# Seventeen Residues of Chemistry: A Minibinder for a Salinicoccus CxxH/CxxC Protein## The two sequences and the site

The target is a CxxH/CxxC protein of the BA_5709 family from Salinicoccus, possibly one domain of it. The binder is a minibinder of 68 residues. Every structure and every outcome below comes from a prediction model; no assay has measured any of them.

Target sequence: MHLKQYSKSQISKASEKLESVNKTPCCGTPDKEVMPEITQLIAKTDQSQIIGMDMMTIKCNHCGLVEQYDPVVLGAE

Starting design: GNYFRYWVRLDKNGNVVVEVEVSPEFPYEVESVDWERGDDYVDLTIRFRHKRTGLILWAPERVRLRRQ

Structure prediction before any mutation:
Amino acid sequence: MHLKQYSKSQISKASEKLESVNKTPCCGTPDKEVMPEITQLIAKTDQSQIIGMDMMTIKCNHCGLVEQYDPVVLGAE
Amino acid sequence: GNYFRYWVRLDKNGNVVVEVEVSPEFPYEVESVDWERGDDYVDLTIRFRHKRTGLILWAPERVRLRRQ
């Protein structure tokens, strides 16, 4: 099974911008990583239509915080 | 920024604690948070409602539980 992923360029741009977008530390020793996998928010209508919105995922390797950003906010798109 | 974030962890009594935050600029608000616990994971479902249109989005996620 293939997981759809952001490109290396998108990940690099997001990593550079992450600190300026959200300066609030999540824990005493933040260790945030931009995850390459595309995460989708899903809208399901009563007619069973599925609409997805792609999100960029950040995980802190120390405290387990997960953040989901619109990739435009992180300069990846 | 346009984002949301969440934590899933165990408290000192072993109970699952889930916290969800949305940024002020995130166009959705939290409609509901549901979870089911397995042995070393939690199946989390966050439902969001669009502030203007009422469109419901949901984000299913399996979260691995980490000890200490």
């Amino acid at each position: 099974m293939h997981l759809k992923q952001y490109s290396k360029s998108q990940i690099s741009k997001a990593s550079e911008k992450l600190e300026s977008v959200n300066k609030t530390p999540c824990c005493g020793t933040p260790d945030k990583e931009v995850m390459p996998e595309i995460t989708q928010l899903i809208a399901k209508t009563d007619q069973s239509q599925i609409i997805g919105m792609d999100m960029m995922t950040i995980k802190c390797n120390h405290c387990g915080l997960v953040e989901q950003y619109d990739p435009v906010v992180l300069g990846a798109e | 920024g346009n984002y949301f974030r969440y934590w899933v962890r165990l408290d000192k009594n072993g109970n699952v604690v889930v916290e969800v935050e949305v940024s002020p600029e995130f166009p959705y608000e939290v409609e509901s948070v549901d979870w089911e616990r397995g042995d070393d994971y939690v199946d989390l479902t966050i439902r969001f409602r669009h502030k203007r249109t009422g469109l419901i989005l949901w984000a299913p996620e399996r979260v691995r539980l980490r000890r200490q």

The title's seventeen residues are the target's strand residues at the site: T39 to A43, I50 to M53, M55, K59, and G64 to Y69. Loop residues H62, C63 and D70 and helix residue V73 complete it. Much of this surface is greasy (L41, I42, M53, M55, V66), but K59 is positive, E67 negative and Q68 polar. The model finds no reliable placement for the starting design, so its contacts are unknown. In each step, swaps are made on the parent, the best design so far.

## The first strand

Problem 1. Y3T/F4Y changes two neighbors on the binder's first strand, and E19D shortens an acid on its second. What happens to binding?

Solution. Predicted affinity is about the same, so the starting design stays the parent. Neither design has a reliable placement, so the contacts cannot say whether the swaps do nothing or offset one another.

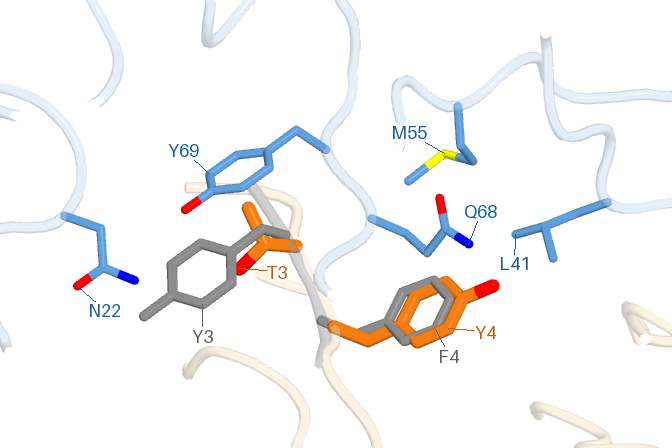
Close-up of Y3T and F4Y, with the old side chains gray, the new ones orange and target residues N22, L41, M55, Q68 and Y69 blue. Each close-up shows one of several predicted models, with close polar atoms joined by dashes; a bond that most other predictions lack is treated as absent in the text.

Problem 2. N2L/F4Y/W7E puts a greasy residue in the leading loop, a hydroxyl on the ring at 4 and an acid in place of tryptophan. Does the parent gain?

Solution. No: the trio is predicted to diminish binding, and the parent stays. W7E trades a large aromatic for a negative charge, a drastic change, but with no reliable placement before or after, the loss cannot be assigned to any one swap.

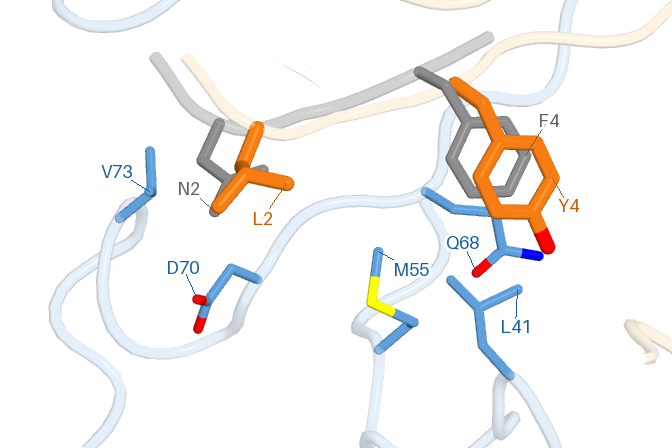
Close-up of N2L and F4Y, with target residues L41, M55, Q68, D70 and V73.

## The fourth and fifth strands, with R5

Problem 3. L57F/W58Y changes adjacent residues on the fifth strand, one to a larger ring and one to a smaller. How does binding respond?

Solution. Predicted affinity is higher, and this pair becomes the new parent. The model now places the binder: F57 lies against target L41, I42, A43 and M53, while Y58 touches I42 and pairs with it backbone to backbone. A broad, greasy ring at 57 probably suits that greasy patch, though the pair was tested only together.

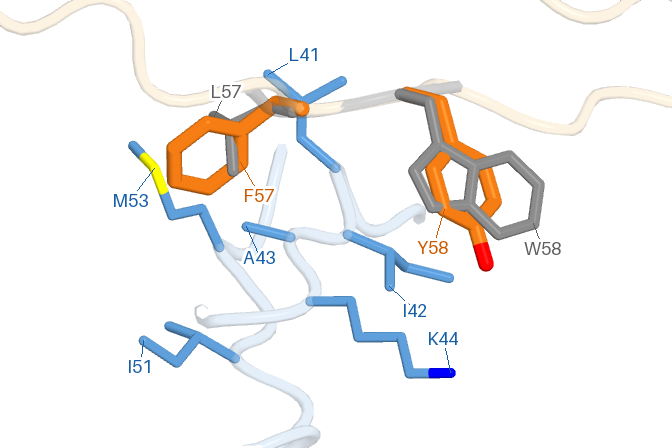
Close-up of L57F and W58Y, with target residues L41, I42, A43, K44, I51 and M53.

Problem 4. F48Q/P60N replaces a fourth-strand phenylalanine and a fifth-strand proline with polar amides. Can the parent absorb this?

Solution. Predicted affinity is far lower, so the parent is kept. In the parent, F48 only grazes target L41 and P60 rests against I42; the variant has no dependable placement. Polar amides are likely poor partners for those greasy residues, but the two swaps cannot be separated.

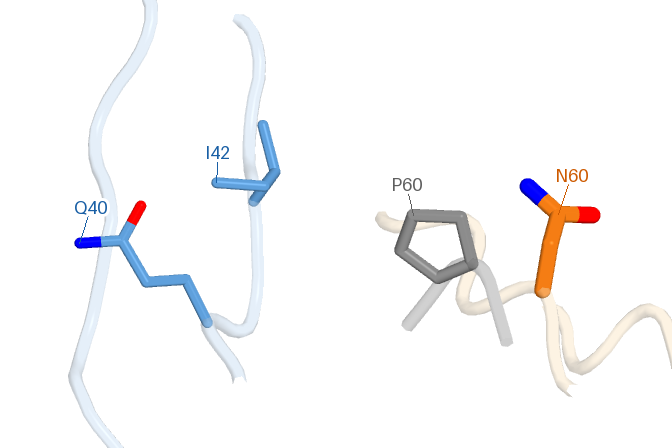
Close-up of P60N, with target residues Q40 and I42.

Problem 5. R5E/F48K/F57Y reverses a charge on the first strand, puts a lysine on the fourth and adds a hydroxyl on the fifth. What follows?

Solution. Binding is predicted to diminish greatly, and the parent stands. There, R5 forms a salt bridge with target E67 and lies along L65, F48 brushes L41, and F57 covers L41, I42, A43 and M53. None of this can be traced in the variant. A glutamate at 5 would probably repel E67, yet the other swaps may share the blame.

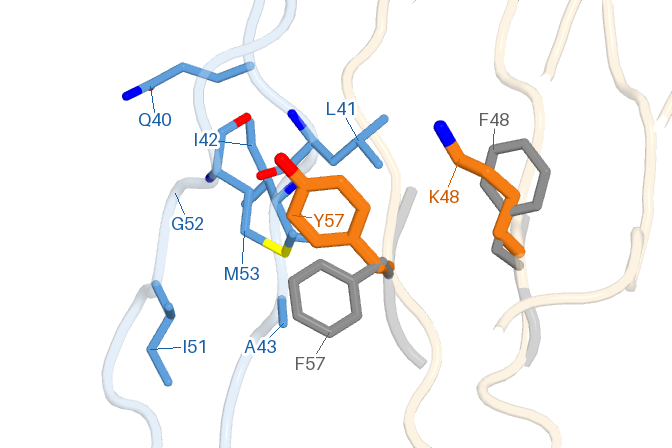
Close-up of F48K and F57Y, the variant laid onto the earlier design's pose, with target residues Q40, L41, I42, A43, I51, G52 and M53.

## Strand one beside strand five

Problem 6. Y3T, now alone, replaces a first-strand tyrosine with a small threonine. Is the ring needed?

Solution. In this parent it seems to help: predicted affinity is lower without it, and the swap is not carried forward. Y3 hydrogen-bonds to target N22 and rests against Y69, whereas T3 has no reliable placement. Threonine's smaller side chain, with no ring, probably offers Y69 less surface.

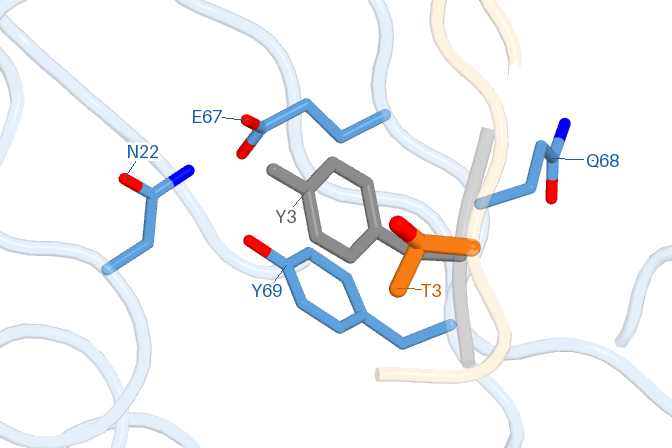
Close-up of Y3T, with target residues N22, E67, Q68 and Y69.

Problem 7. Y58W/A59V/P60M enlarges three consecutive side chains on the fifth strand. Does more bulk help?

Solution. The trio is predicted to diminish binding, leaving the parent unchanged. In that parent, Y58 pairs with target I42 through the backbone and also touches it, A59 skims L41, and P60 sits against I42. Bulk may crowd this close stretch, but the variant's contacts are unresolved and no single swap can be singled out.

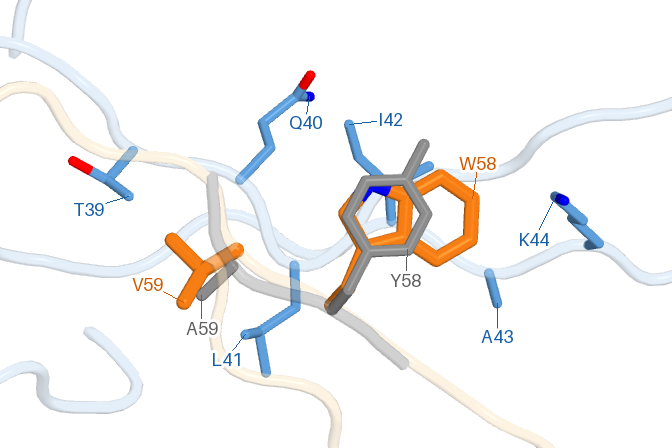
Close-up of Y58W and A59V, with target residues T39, Q40, L41, I42, A43 and K44.

Problem 8. Y6M removes a ring from the first strand, and K12E reverses a charge in a loop. What is the combined effect?

Solution. Predicted affinity is lower, and the parent remains. Y6 pairs with target V66 through the backbone and lies against it; K12 has no lasting target contact. Losing the aromatic ring at 6 is the likelier cause, although K12E is not ruled out here.

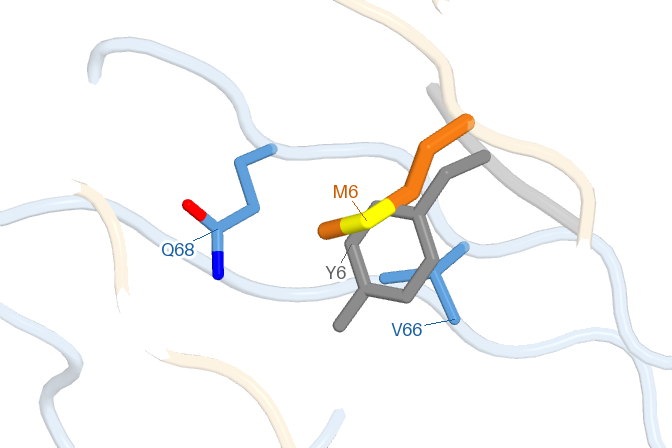
Close-up of Y6M, with target residues V66 and Q68.

Problem 9. F4Y, by itself, adds one hydroxyl to a first-strand ring. It appeared in two earlier steps with companions; what does it do alone?

Solution. It is predicted to boost binding and becomes the new parent. Position 4 keeps its backbone pairing with target Q68 and its contacts with Q68 and M55, but no longer touches L41. Elsewhere, N2 gains a hydrogen bond to D70 and contact with M53, and F26 reaches M55, while Y3 loses its hydrogen bond to N22 and P60 its contact with I42. A polar hydroxyl may simply be more at home near Q68.

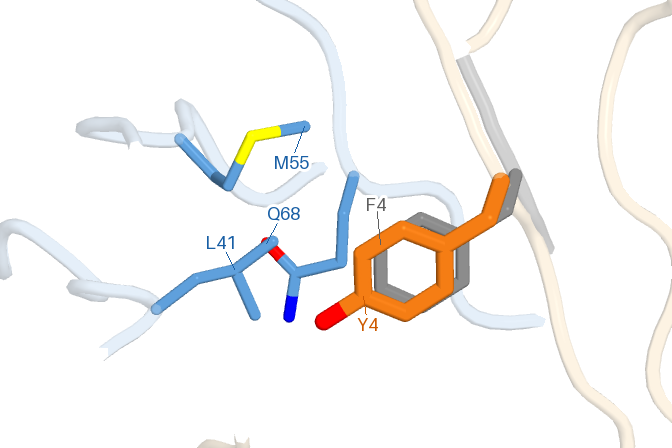
Close-up of F4Y, with target residues L41, M55 and Q68.

Problem 10. R5D/Y58F puts an acid on the first strand and strips a hydroxyl from the fifth. How does the parent fare with them?

Solution. Much worse: predicted affinity is far lower, and neither swap is kept. R5 had its salt bridge with target E67 and its contact with L65; Y58 paired with I42 by backbone and lay against K44. An aspartate facing E67 would likely be repelled, but Y58F is not cleared.

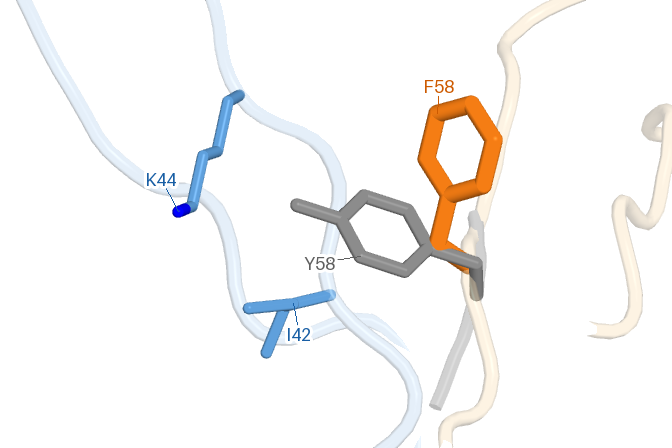
Close-up of Y58F, the variant laid onto the earlier design's pose, with target residues I42 and K44.

## The end of strand five

Problem 11. R62E reverses a charge near the end of the fifth strand. Does that matter?

Solution. It is predicted to diminish binding greatly, so R62 stays in the parent. Here the swap stands alone, yet position 62 has no lasting target contact before or after. Elsewhere, N2 lets go of target M53 and F57 of I50 and G52, while L55 gains A43. These small shifts do not explain so large a drop.

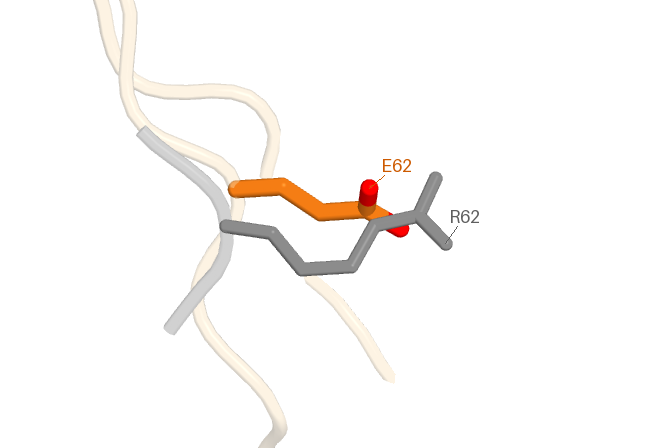
Close-up of R62E, where no target residue is close enough to be drawn.

Problem 12. E61D shortens the neighboring acid but keeps its charge. What changes?

Solution. Predicted affinity is higher, and E61D joins the parent. E61 had a hydrogen bond to target Q68; D61 only grazes K59, V66 and Q68, and Y6 now hydrogen-bonds to Q68 instead. The shorter acid may leave Q68 freer for that tyrosine.

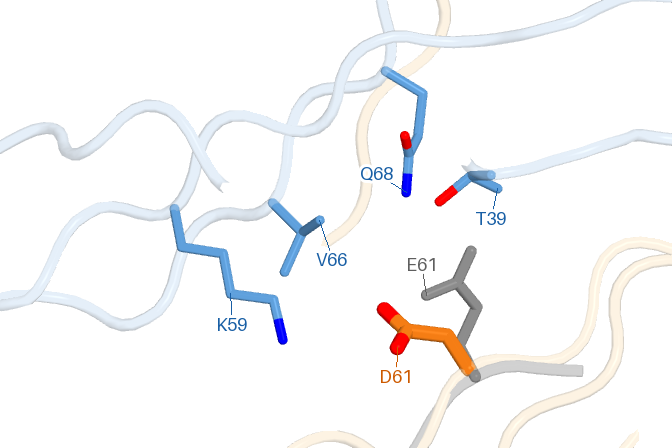
Close-up of E61D, with target residues T39, K59, V66 and Q68.

## The loops and the strands they join

Problem 13. R5N/I56M/R66S removes two positive charges, from the first strand and the closing loop, and alters a greasy fifth-strand residue. Is the parent robust to this?

Solution. No; predicted affinity is far lower, and the parent stays. R5 held target E67 by a salt bridge and lay along L65, I56 skimmed I42 and A43, and R66 rested against C63. Uncharged asparagine cannot form that salt bridge, which may account for part of the loss.

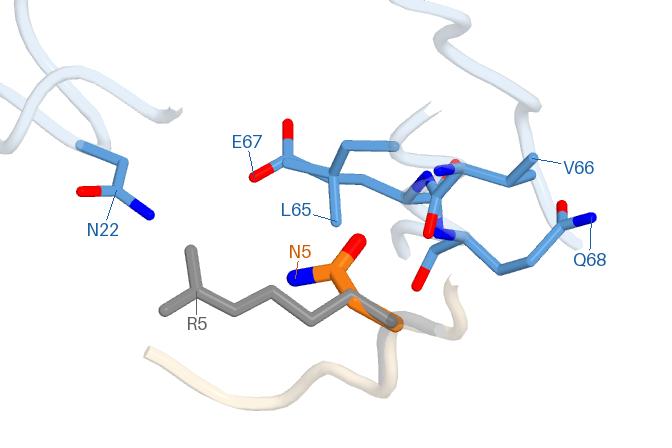
Close-up of R5N, the variant laid onto the earlier design's pose, with target residues N22, L65, V66, E67 and Q68.

Problem 14. Y4R/F26Y/I56P places a charge on the first strand, a hydroxyl on a loop ring and a proline in the fifth strand. What is the result?

Solution. Binding is predicted to fall sharply, and nothing is carried forward. Y4 had touched target L41, M55 and Q68 and paired with Q68 by backbone; F26 covered L41, M53 and M55; I56 made slight contact with I42 and A43. A charged arginine probably fits poorly among the greasy neighbors of position 4, but the shares of the three swaps are unknown.

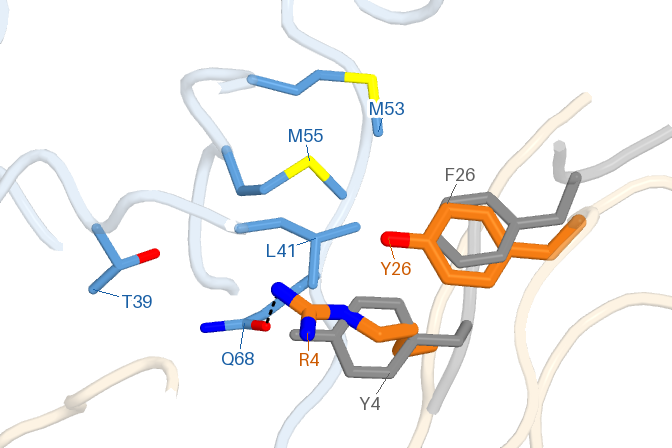
Close-up of Y4R and F26Y, with target residues T39, L41, M53, M55 and Q68.

Problem 15. Y6V/W7R/Y28P strips aromatic rings from two first-strand positions and one on the third. Can the design do without them?

Solution. Apparently not: predicted affinity is far lower, and the parent is retained. Y6 paired with target V66, lay against it and hydrogen-bonded to Q68; W7 covered L65; Y28 touched L41 and M53 and hydrogen-bonded to the backbone of G52. Losing three rings at once likely costs much contact, though not necessarily equally.

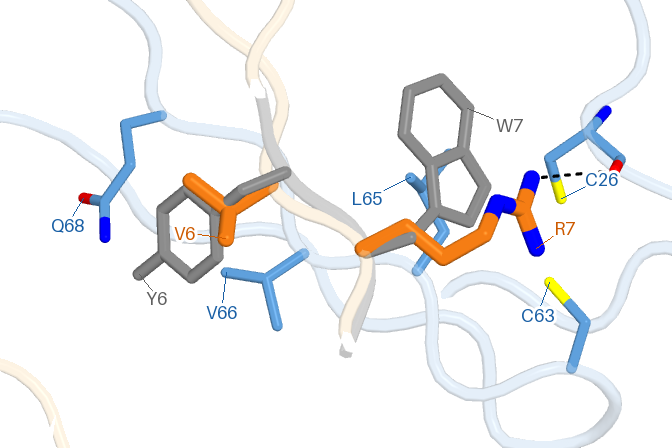
Close-up of Y6V and W7R, with target residues C26, C63, L65, V66 and Q68.

## Strand one and the closing loop

Problem 16. Y3T/W7F/R66L brings back the threonine at 3, trims tryptophan to phenylalanine and makes a loop arginine greasy. What now?

Solution. The trio is predicted to boost binding and becomes the parent. T3 still rests against target Y69, L66 still meets C63, and F7 keeps L65 and adds G64. D61 gains a salt bridge with K59, and the backbone of R62 a hydrogen bond to K59; N2 leaves M53. Keeping a ring at 7 probably preserves the greasy contact with L65. Y3T fared worse alone on an earlier parent, so its own part remains unclear.

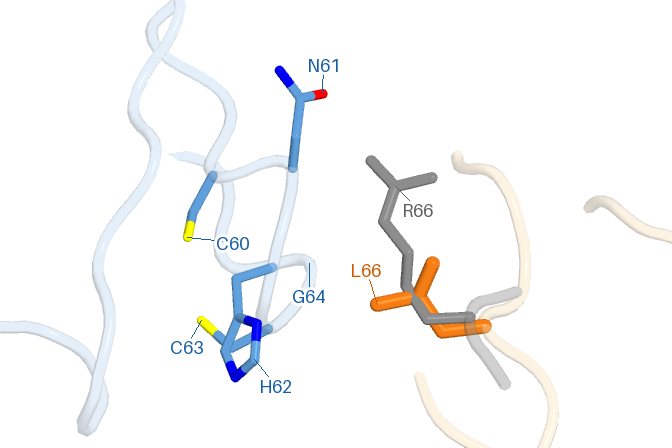
Close-up of R66L, with target residues C60, N61, H62, C63 and G64.

Problem 17. Y6M returns, this time alone. Is the tyrosine at 6 needed?

Solution. The prediction says strongly yes: affinity is far lower with methionine, and the parent keeps Y6. That tyrosine pairs with target V66 by backbone, lies against V66 and Q68, and hydrogen-bonds to Q68. Methionine has neither a ring nor a hydroxyl, which probably explains much of the loss.

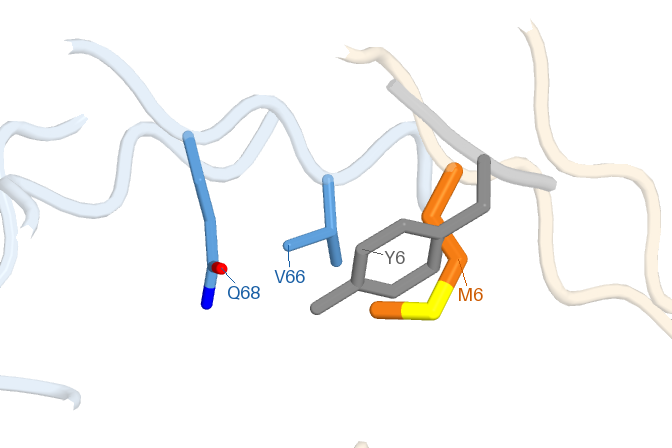
Close-up of Y6M, with target residues V66 and Q68.

## The whole interface

The parent left standing is the product of step 16, and it is the best design overall, with predicted affinity far higher than the start's.

Final design: GNTYRYFVRLDKNGNVVVEVEVSPEFPYEVESVDWERGDDYVDLTIRFRHKRTGLIFYAPDRVRLLRQ

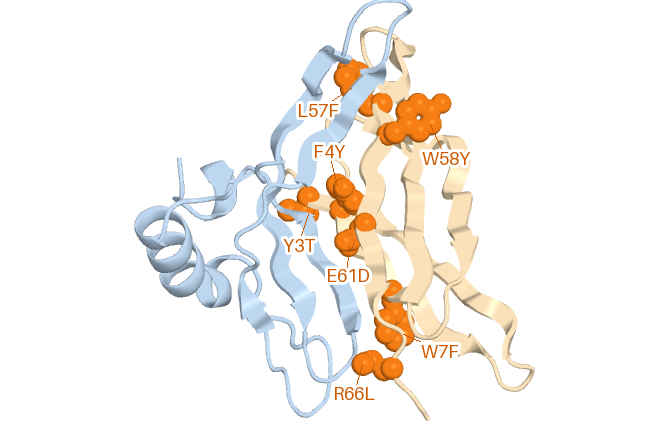
The whole final complex, target pale blue and binder pale orange, with side chains that differ from the start as orange spheres.

## What this target wants from a binder

The predictions favor a first strand that pairs by backbone with target V66 and Q68. Position 6 is the clearest case: it wants tyrosine, and methionine fails there even alone. Position 4 favors tyrosine over phenylalanine, also shown alone. Position 7 appears to want an aromatic ring against L65. Position 5 seems to need arginine near E67; glutamate, aspartate and asparagine all accompanied large losses, though always with other swaps. Position 3 is unsettled, since threonine's outcome varied with its setting.

Against the greasy patch of L41, I42, A43 and M53, the predictions favor aromatic rings at 57, 26 and 28, with F48 beside L41 and Y58 pairing with I42. Evidence here comes from combined swaps, so it is suggestive only. At the end of the fifth strand, a short acid at 61 is favored near K59, and arginine at 62 should not become glutamate, even if the contacts do not show why. At 66, arginine and leucine both meet C63.

What to avoid, on these predictions, is an acid facing E67, polar or charged side chains set against the greasy patch, and the loss of the ring at 6.